Client: A phenylalanine sits in a loop at the binding site of my target, a thioredoxin-like protein from Haliotis.

The target sequence is: MRHVRTRVDFDESLAVNHGKLVVVDFYRDGCPACKEMTPFLEFLSKDFMYRDIVFLKVNVDVNQETATACNVTFLPTFKFYRSRREVDQIEGADQSQLVAKIQKHM

My starting nanobody is: EVQLVESGGGLVQPGGSLRLSCTASGMVTNINEMGWYRQAPGNQRELAATITSGGTINYADSVKGRFTISRDKNTVYLQMNSLKPEDTAVYYCHLDENISPYKTKFYWGQGTQVTVSS

Co-folded model of the target and the binder:
Amino acid sequence: MRHVRTRVDFDESLAVNHGKLVVVDFYRDGCPACKEMTPFLEFLSKDFMYRDIVFLKVNVDVNQETATACNVTFLPTFKFYRSRREVDQIEGADQSQLVAKIQKHM
Amino acid sequence: EVQLVESGGGLVQPGGSLRLSCTASGMVTNINEMGWYRQAPGNQRELAATITSGGTINYADSVKGRFTISRDKNTVYLQMNSLKPEDTAVYYCHLDENISPYKTKFYWGQGTQVTVSS
């Protein structure tokens, strides 16, 4: 999974992956619910079923500009993008909802 | 509704000391962690010191032995001793609130400038 460390890198990552579903995990290292989701998200990213999905991570302590621009105030937050537009989001650690929304938008 | 208000920044000579404070106003019922992050010009924001509700403390290696974090209820303090020019940064208070076992809310203060210069 690719860590996006700047707002410029975030915008470029969405542009380069135009036409693919992009799933962005907004997290913080000290967030227990975020740690719970990390192995699950890694599992999804390596599953052949989701090979055309781009998974990105944004640490809100490192990349505050992106978190602010995306209006992220709860953690973890998963945001779904297609063609640089947010098409969905999840606030909180919910594995079933994450899979359901991936399948909805893929 | 929760606001973090920092104070205690300023200009100090190398080797000097400053004490930062940050108070959370509003209703906060389940604090997970409070602390301080800092951002020097042209750099990314980095951890300086954090303290959990259970009393676990984490310091960046660059400040260990010089900075001391402490907490009294909704107020967190950072005692900064033996300050160096490389400690010059905007210092941001942060707070994590546990909304549920599966969801946290995080907050940042507006920042307080610390300048270490001769």
């Amino acid at each position: 999974m690719r860590h996006v460390r700047t707002r410029v890198d975030f915008d470029e990552s969405l542009a380069v992956n135009h036409g693919k579903l992009v799933v962005v995990d907004f997290y913080r290292d000290g967030c227990p619910a975020c740690k719970e989701m990390t192995p699950f998200l890694e599992f999804l990213s390596k599953d052949f079923m989701y090979r055309d999905i781009v998974f990105l991570k944004v640490n809100v302590d490192v990349n505050q500009e992106t978190a602010t621009a995306c209006n992220v105030t709860f953690l973890p937050t998963f945001k779904f993008y297609r063609s640089r537009r947010e098409v969905d989001q999840i606030e909180g650690a919910d594995q079933s909802q994450l899979v359901a929304k991936i399948q909805k938008h893929m | 509704e929760v606001q973090l208000v920092e104070s205690g920044g300023g200009l100090v000579q190398p080797g000097g000391s400053l004490r930062l404070s940050c108070t959370a106003s509003g209703m906060v019922t389940n604090i997970n962690e409070m602390g301080w992050y800092r951002q020097a010009p042209g750099n990314q924001r980095e951890l300086a010191a954090t303290i959990t509700s259970g009393g676990t403390i984490n310091y960046a290696d660059s400040v260990k032995g010089r900075f001391t974090i402490s907490r009294d209820k909704n107020t967190v303090y950072l005692q900064m001793n033996s300050l160096k020019p490389e400690d010059t940064a905007v210092y941001y208070c942060h707070l994590d609130e546990n909304i549920s076992p599966y969801k946290t809310k995080f907050y940042w203060g507006q920042g307080t400038q610390v300048t270490v210069s001769s």

Consultant: That is the target's F74, numbering sequentially along each chain. The binder's CDR3 runs alongside it, making backbone hydrogen bonds from F106 to target T73, T104 to L75 and Y102 to A93. Nearby, binder H94 and D96 engage target R28, while the framework meets D61 and Q64. All structures and effects here come from a prediction model, and real binding may differ.

Client: What does N98D do in the binder's CDR3?

Consultant: It is predicted to be harmful. Neither asparagine nor aspartate keeps a steady hold on the target, so the contacts offer no explanation. The starting design stays.

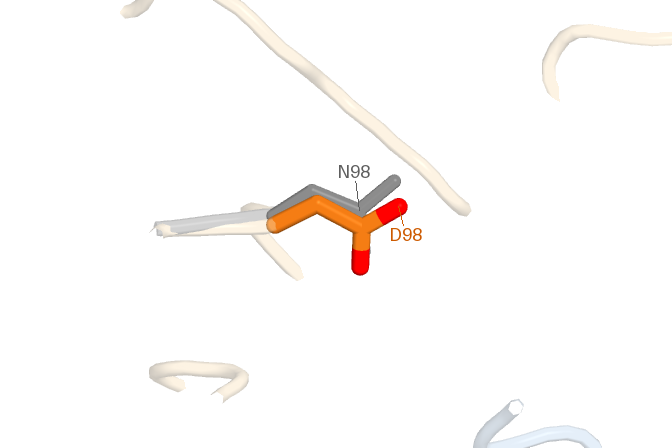
N98D has no target residue near enough to draw; close-ups show old side chains gray, new ones orange and target residues blue. These views use one predicted model apiece and draw its polar contacts as dashes; the description keeps to bonds found in a majority of the models.

Client: And T104R, further along that loop?

Consultant: Predicted binding is greatly reduced. Threonine's backbone bonds to target L75, but with arginine the model cannot place the binder reliably. A long, charged side chain probably suits this largely nonpolar spot poorly.

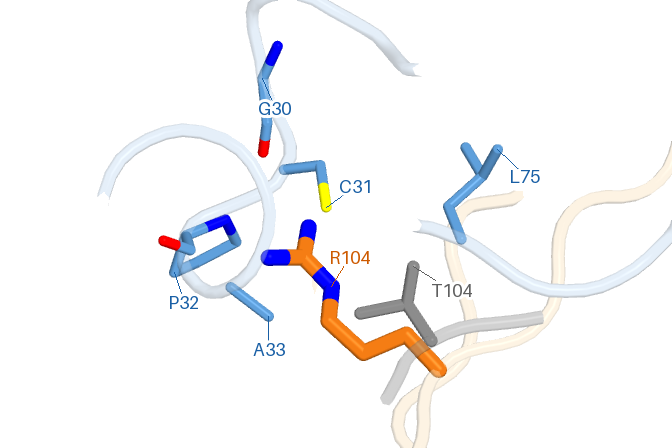
T104R, overlaid on the earlier pose, with target C31, P32 and L75.

Client: What about N98D+F106M?

Consultant: The pair is predicted to stabilize the complex and becomes the best design so far. Like phenylalanine, M106 bonds to the target's T73 backbone and rests against V72, T73 and L75, but it trades V60 for R28. D98 only grazes target P32. Binder N32 and Q44 lose hydrogen bonds to the backbones of target G30 and R5, and D96 stops packing against R28. Since N98D alone fares worse, flexible methionine is the likelier contributor, though the changes may depend on each other.

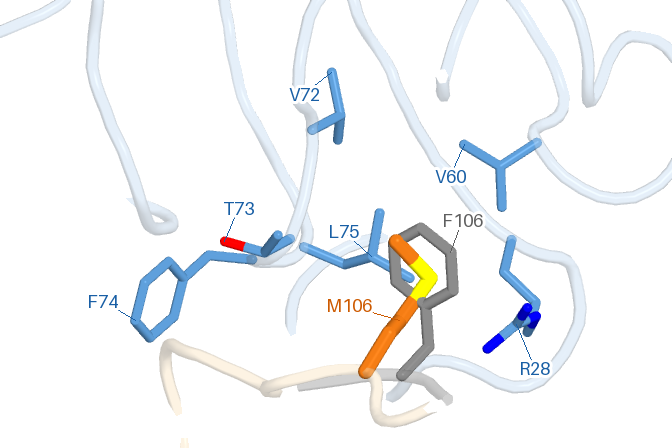
F106M among target R28, V60, V72, T73 and L75.

Client: Suppose we add T104L?

Consultant: Predicted binding is essentially unchanged. Leucine keeps the backbone bond to target L75 and also nestles against that residue, to no clear benefit. Threonine stays.

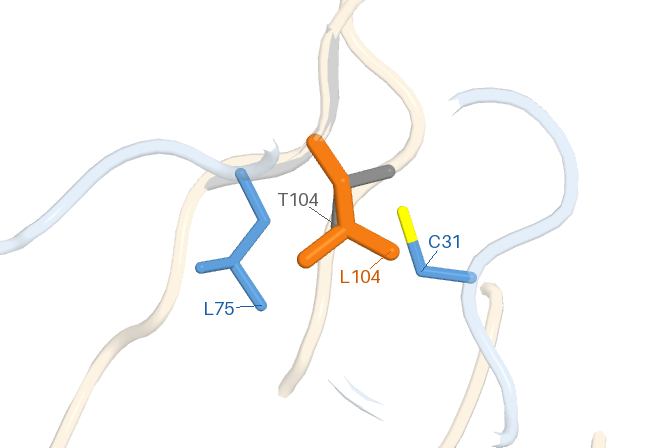
T104L beside target C31 and L75.

Client: How does D96Y+T104P fare?

Consultant: It is expected to be a much weaker binder, with no trustworthy placement on the target. Tyrosine removes the charge that pairs with target R28, and proline lacks the backbone NH that could bond to L75. Either could be responsible.

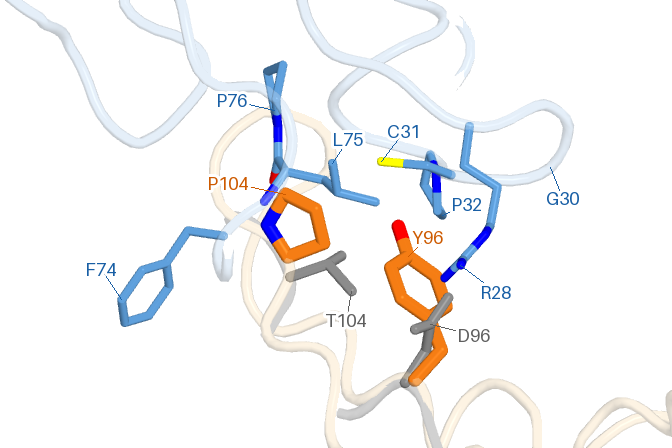
D96Y+T104P, overlaid on the earlier pose, with target R28, C31, F74 and L75.

Client: What happens with K105R in CDR3?

Consultant: That is predicted to be harmless, but no gain, so lysine stays. Both residues lie against target F74, and both offer its ring a long side chain with a positive tip.

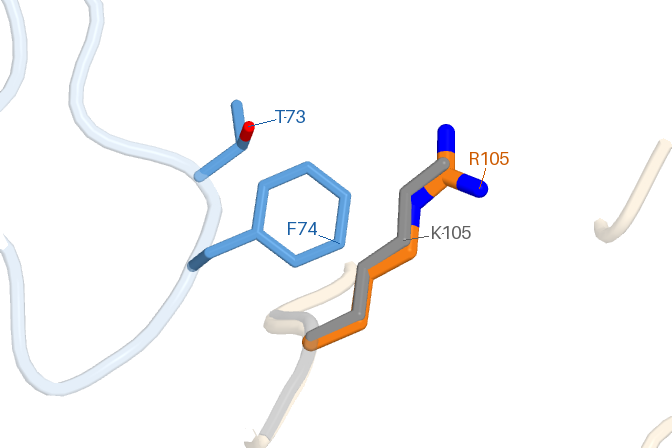
K105R next to target T73 and F74.

Client: And E33A in CDR1 with K105D?

Consultant: E33A+K105D is expected to reduce affinity sharply. The binding arrangement becomes uncertain. Binder E33 only brushes target R28 beforehand, whereas K105 leans on F74. I suspect the short, negative aspartate is a poor partner for the ring, but the changes are not separated.

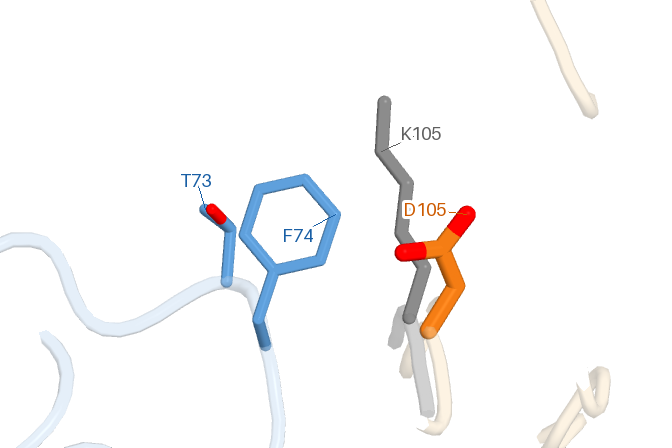
K105D with target T73 and F74.

Client: What does D96A do?

Consultant: It is expected to enhance affinity, giving a new best design so far. Aspartate's salt bridge to target R28 disappears, and alanine hardly reaches that residue. Binder M106 also leaves R28, while framework R45 gains a hydrogen bond to target Q64. Perhaps the salt bridge does not repay the cost of stripping water from a charged group.

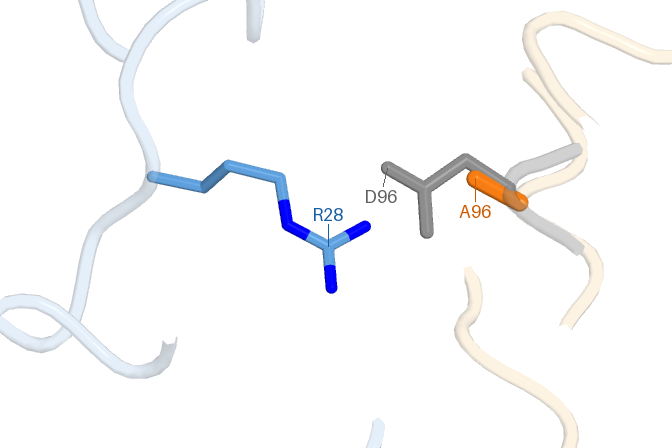
D96A near target R28.

Client: With A96 in place, what about K105R?

Consultant: Again, predicted binding is about the same. Arginine takes over lysine's contact with target F74, so the two look interchangeable. Lysine remains.

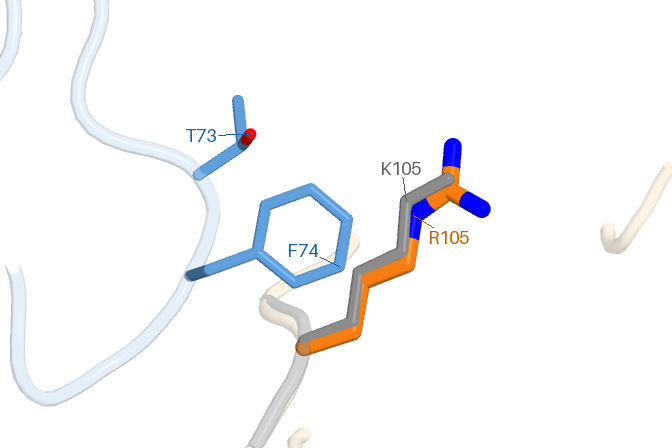
K105R alongside target T73 and F74.

Client: And T104L on this background?

Consultant: Here it is predicted to be helpful, and it joins the best design so far. Leucine keeps threonine's backbone bond to target L75 and adds nonpolar contact with both L75 and C31, although binder R45 stops packing against Q64. The earlier leucine variant lacks the C31 contact and differs only at position 96, so D96A may let the loop settle differently.

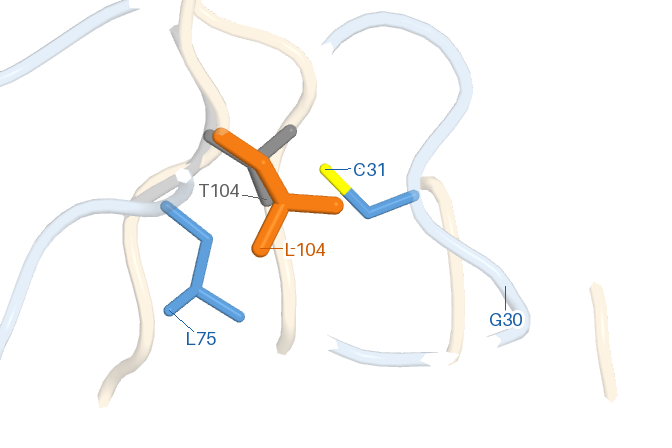
T104L with target G30, C31 and L75.

Client: Where does L104G take us?

Consultant: It is predicted to destabilize the complex severely. No dependable binding geometry emerges. Glycine has no side chain to cover target C31 and L75, and its flexibility may loosen the backbone pairing.

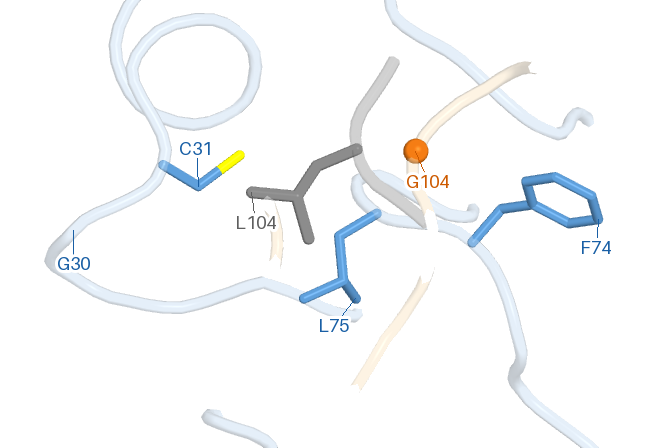
L104G near target G30, C31, F74 and L75.

Client: What about N32Y+P101V, in CDR1 and CDR3?

Consultant: This variant is expected to be a far weaker binder. Y32 leans on target P32 but gives up the hydrogen bond to the G30 backbone, which N32 has regained by this stage. V101, like proline, only skims target A33. Binder R45 gains a backbone bond to Q64, but framework Y37 loses its bonds to target R28 and D61 and its packing on Q64. Those losses may matter, though neither change can be singled out.

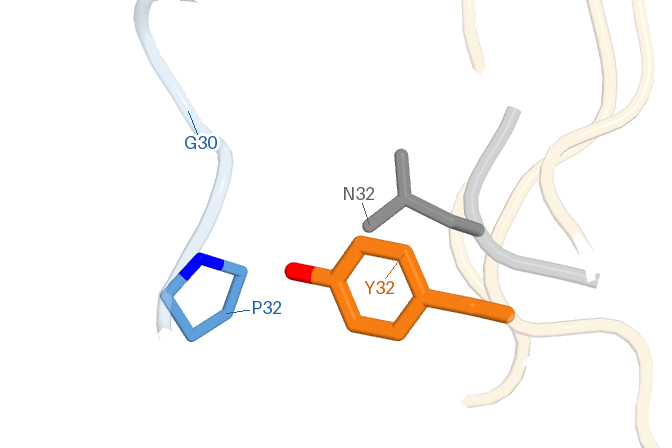
N32Y beside target G30 and P32.

Client: How about K103S+K105N in CDR3?

Consultant: Predicted binding is drastically reduced. K103 lies against target F74, E91 and G92, and K105 also touches F74. With short polar replacements, the model finds no convincing fit. Losing the long side chains around the ring is a plausible cause, though their separate shares are unknown.

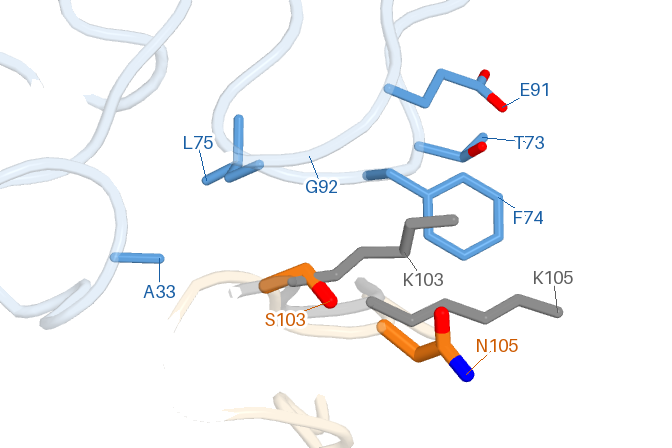
K103S+K105N, overlaid on the earlier pose, with target F74, E91 and G92.

Client: What is the effect of L104F?

Consultant: It is predicted to be very harmful. The ring keeps leucine's contacts and also reaches target R28 and P32. Binder R45 gains contacts with Q64, and M106 with R28. However, framework Q44 loses its bonds to the backbones of target V62 and E65, and Y37 comes off Q64. The extra bulk seems to shift the binder, so touching more residues need not mean fitting better.

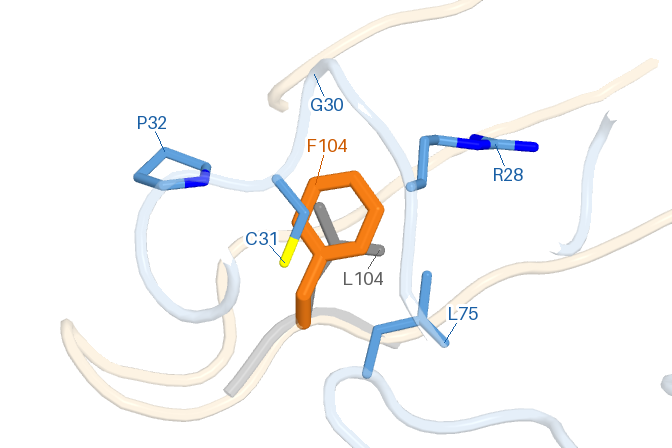
L104F among target R28, C31, P32 and L75.

Client: And M106L?

Consultant: Affinity is expected to stay about level, and methionine is kept. Leucine preserves the backbone bond to target T73 and the packing against T73 and L75. It loses V60 and V72, which methionine reaches in this design. A new salt bridge between binder E33 and target R28 may compensate.

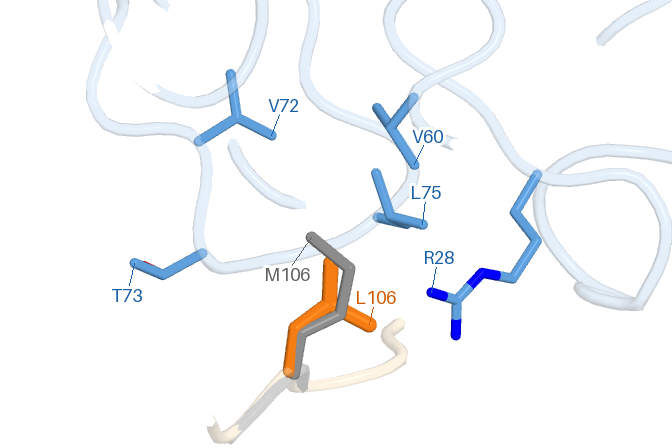
M106L with target R28, V60, V72, T73 and L75.

Client: What does L104I do?

Consultant: It is expected to reduce affinity, so leucine stays. Isoleucine still bonds to and packs against target L75 but misses C31, and renewed packing of binder R45 on Q64 does not make up the difference. Branching closer to the backbone probably gives it the wrong shape to reach both.

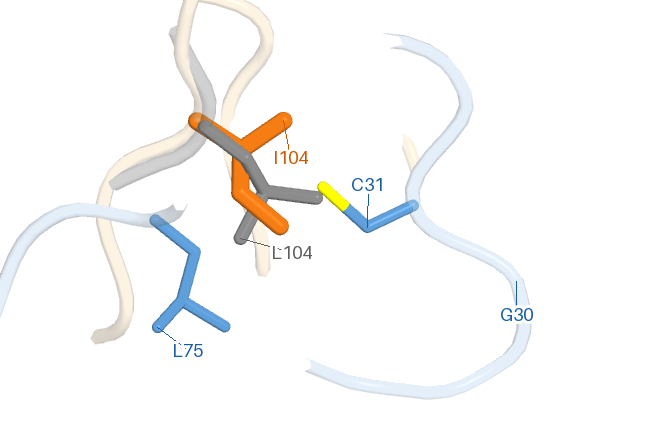
L104I near target G30, C31 and L75.

Client: Which design comes out on top?

Consultant: The one carrying D96A+N98D+T104L+F106M. It is expected to be a much stronger binder than the start, and its interface is modelled with confidence.

Its sequence is: EVQLVESGGGLVQPGGSLRLSCTASGMVTNINEMGWYRQAPGNQRELAATITSGGTINYADSVKGRFTISRDKNTVYLQMNSLKPEDTAVYYCHLAEDISPYKLKMYWGQGTQVTVSS

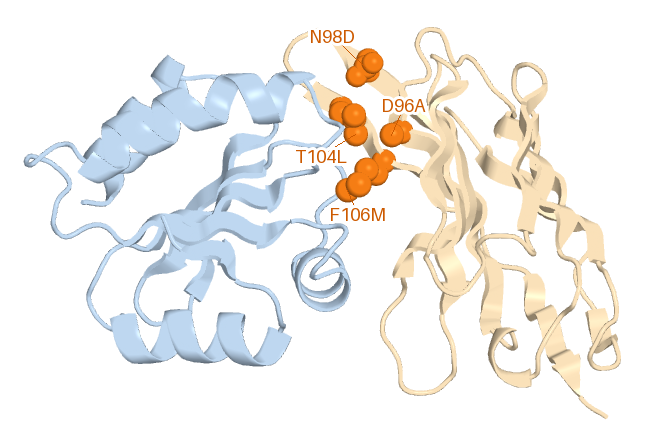
The final complex, with the target pale blue, the binder pale orange and the changed side chains as orange spheres.

Client: So what does this target want from a binder?

Consultant: The predictions favor a CDR3 whose backbone pairs with target T73, L75 and A93, through binder positions 106, 104 and 102. At 104 they favor leucine, covering target C31 and L75, alongside alanine at 96, where no salt bridge is needed. At 106 they favor a nonpolar side chain such as methionine or leucine. Around target F74, they favor long, positive residues: lysine at 103, and lysine or arginine at 105.

The best model also keeps polar support from binder N32 to target G30, H94 to R28, Y37 to R28 and D61, and Q44 and R45 around Q64. The predictions argue against glycine, arginine, phenylalanine or, less strongly, isoleucine at 104. Proline there, tyrosine at 96 or 32, valine at 101, alanine at 33 and short polar residues around F74 also look risky, though that evidence comes only from paired changes.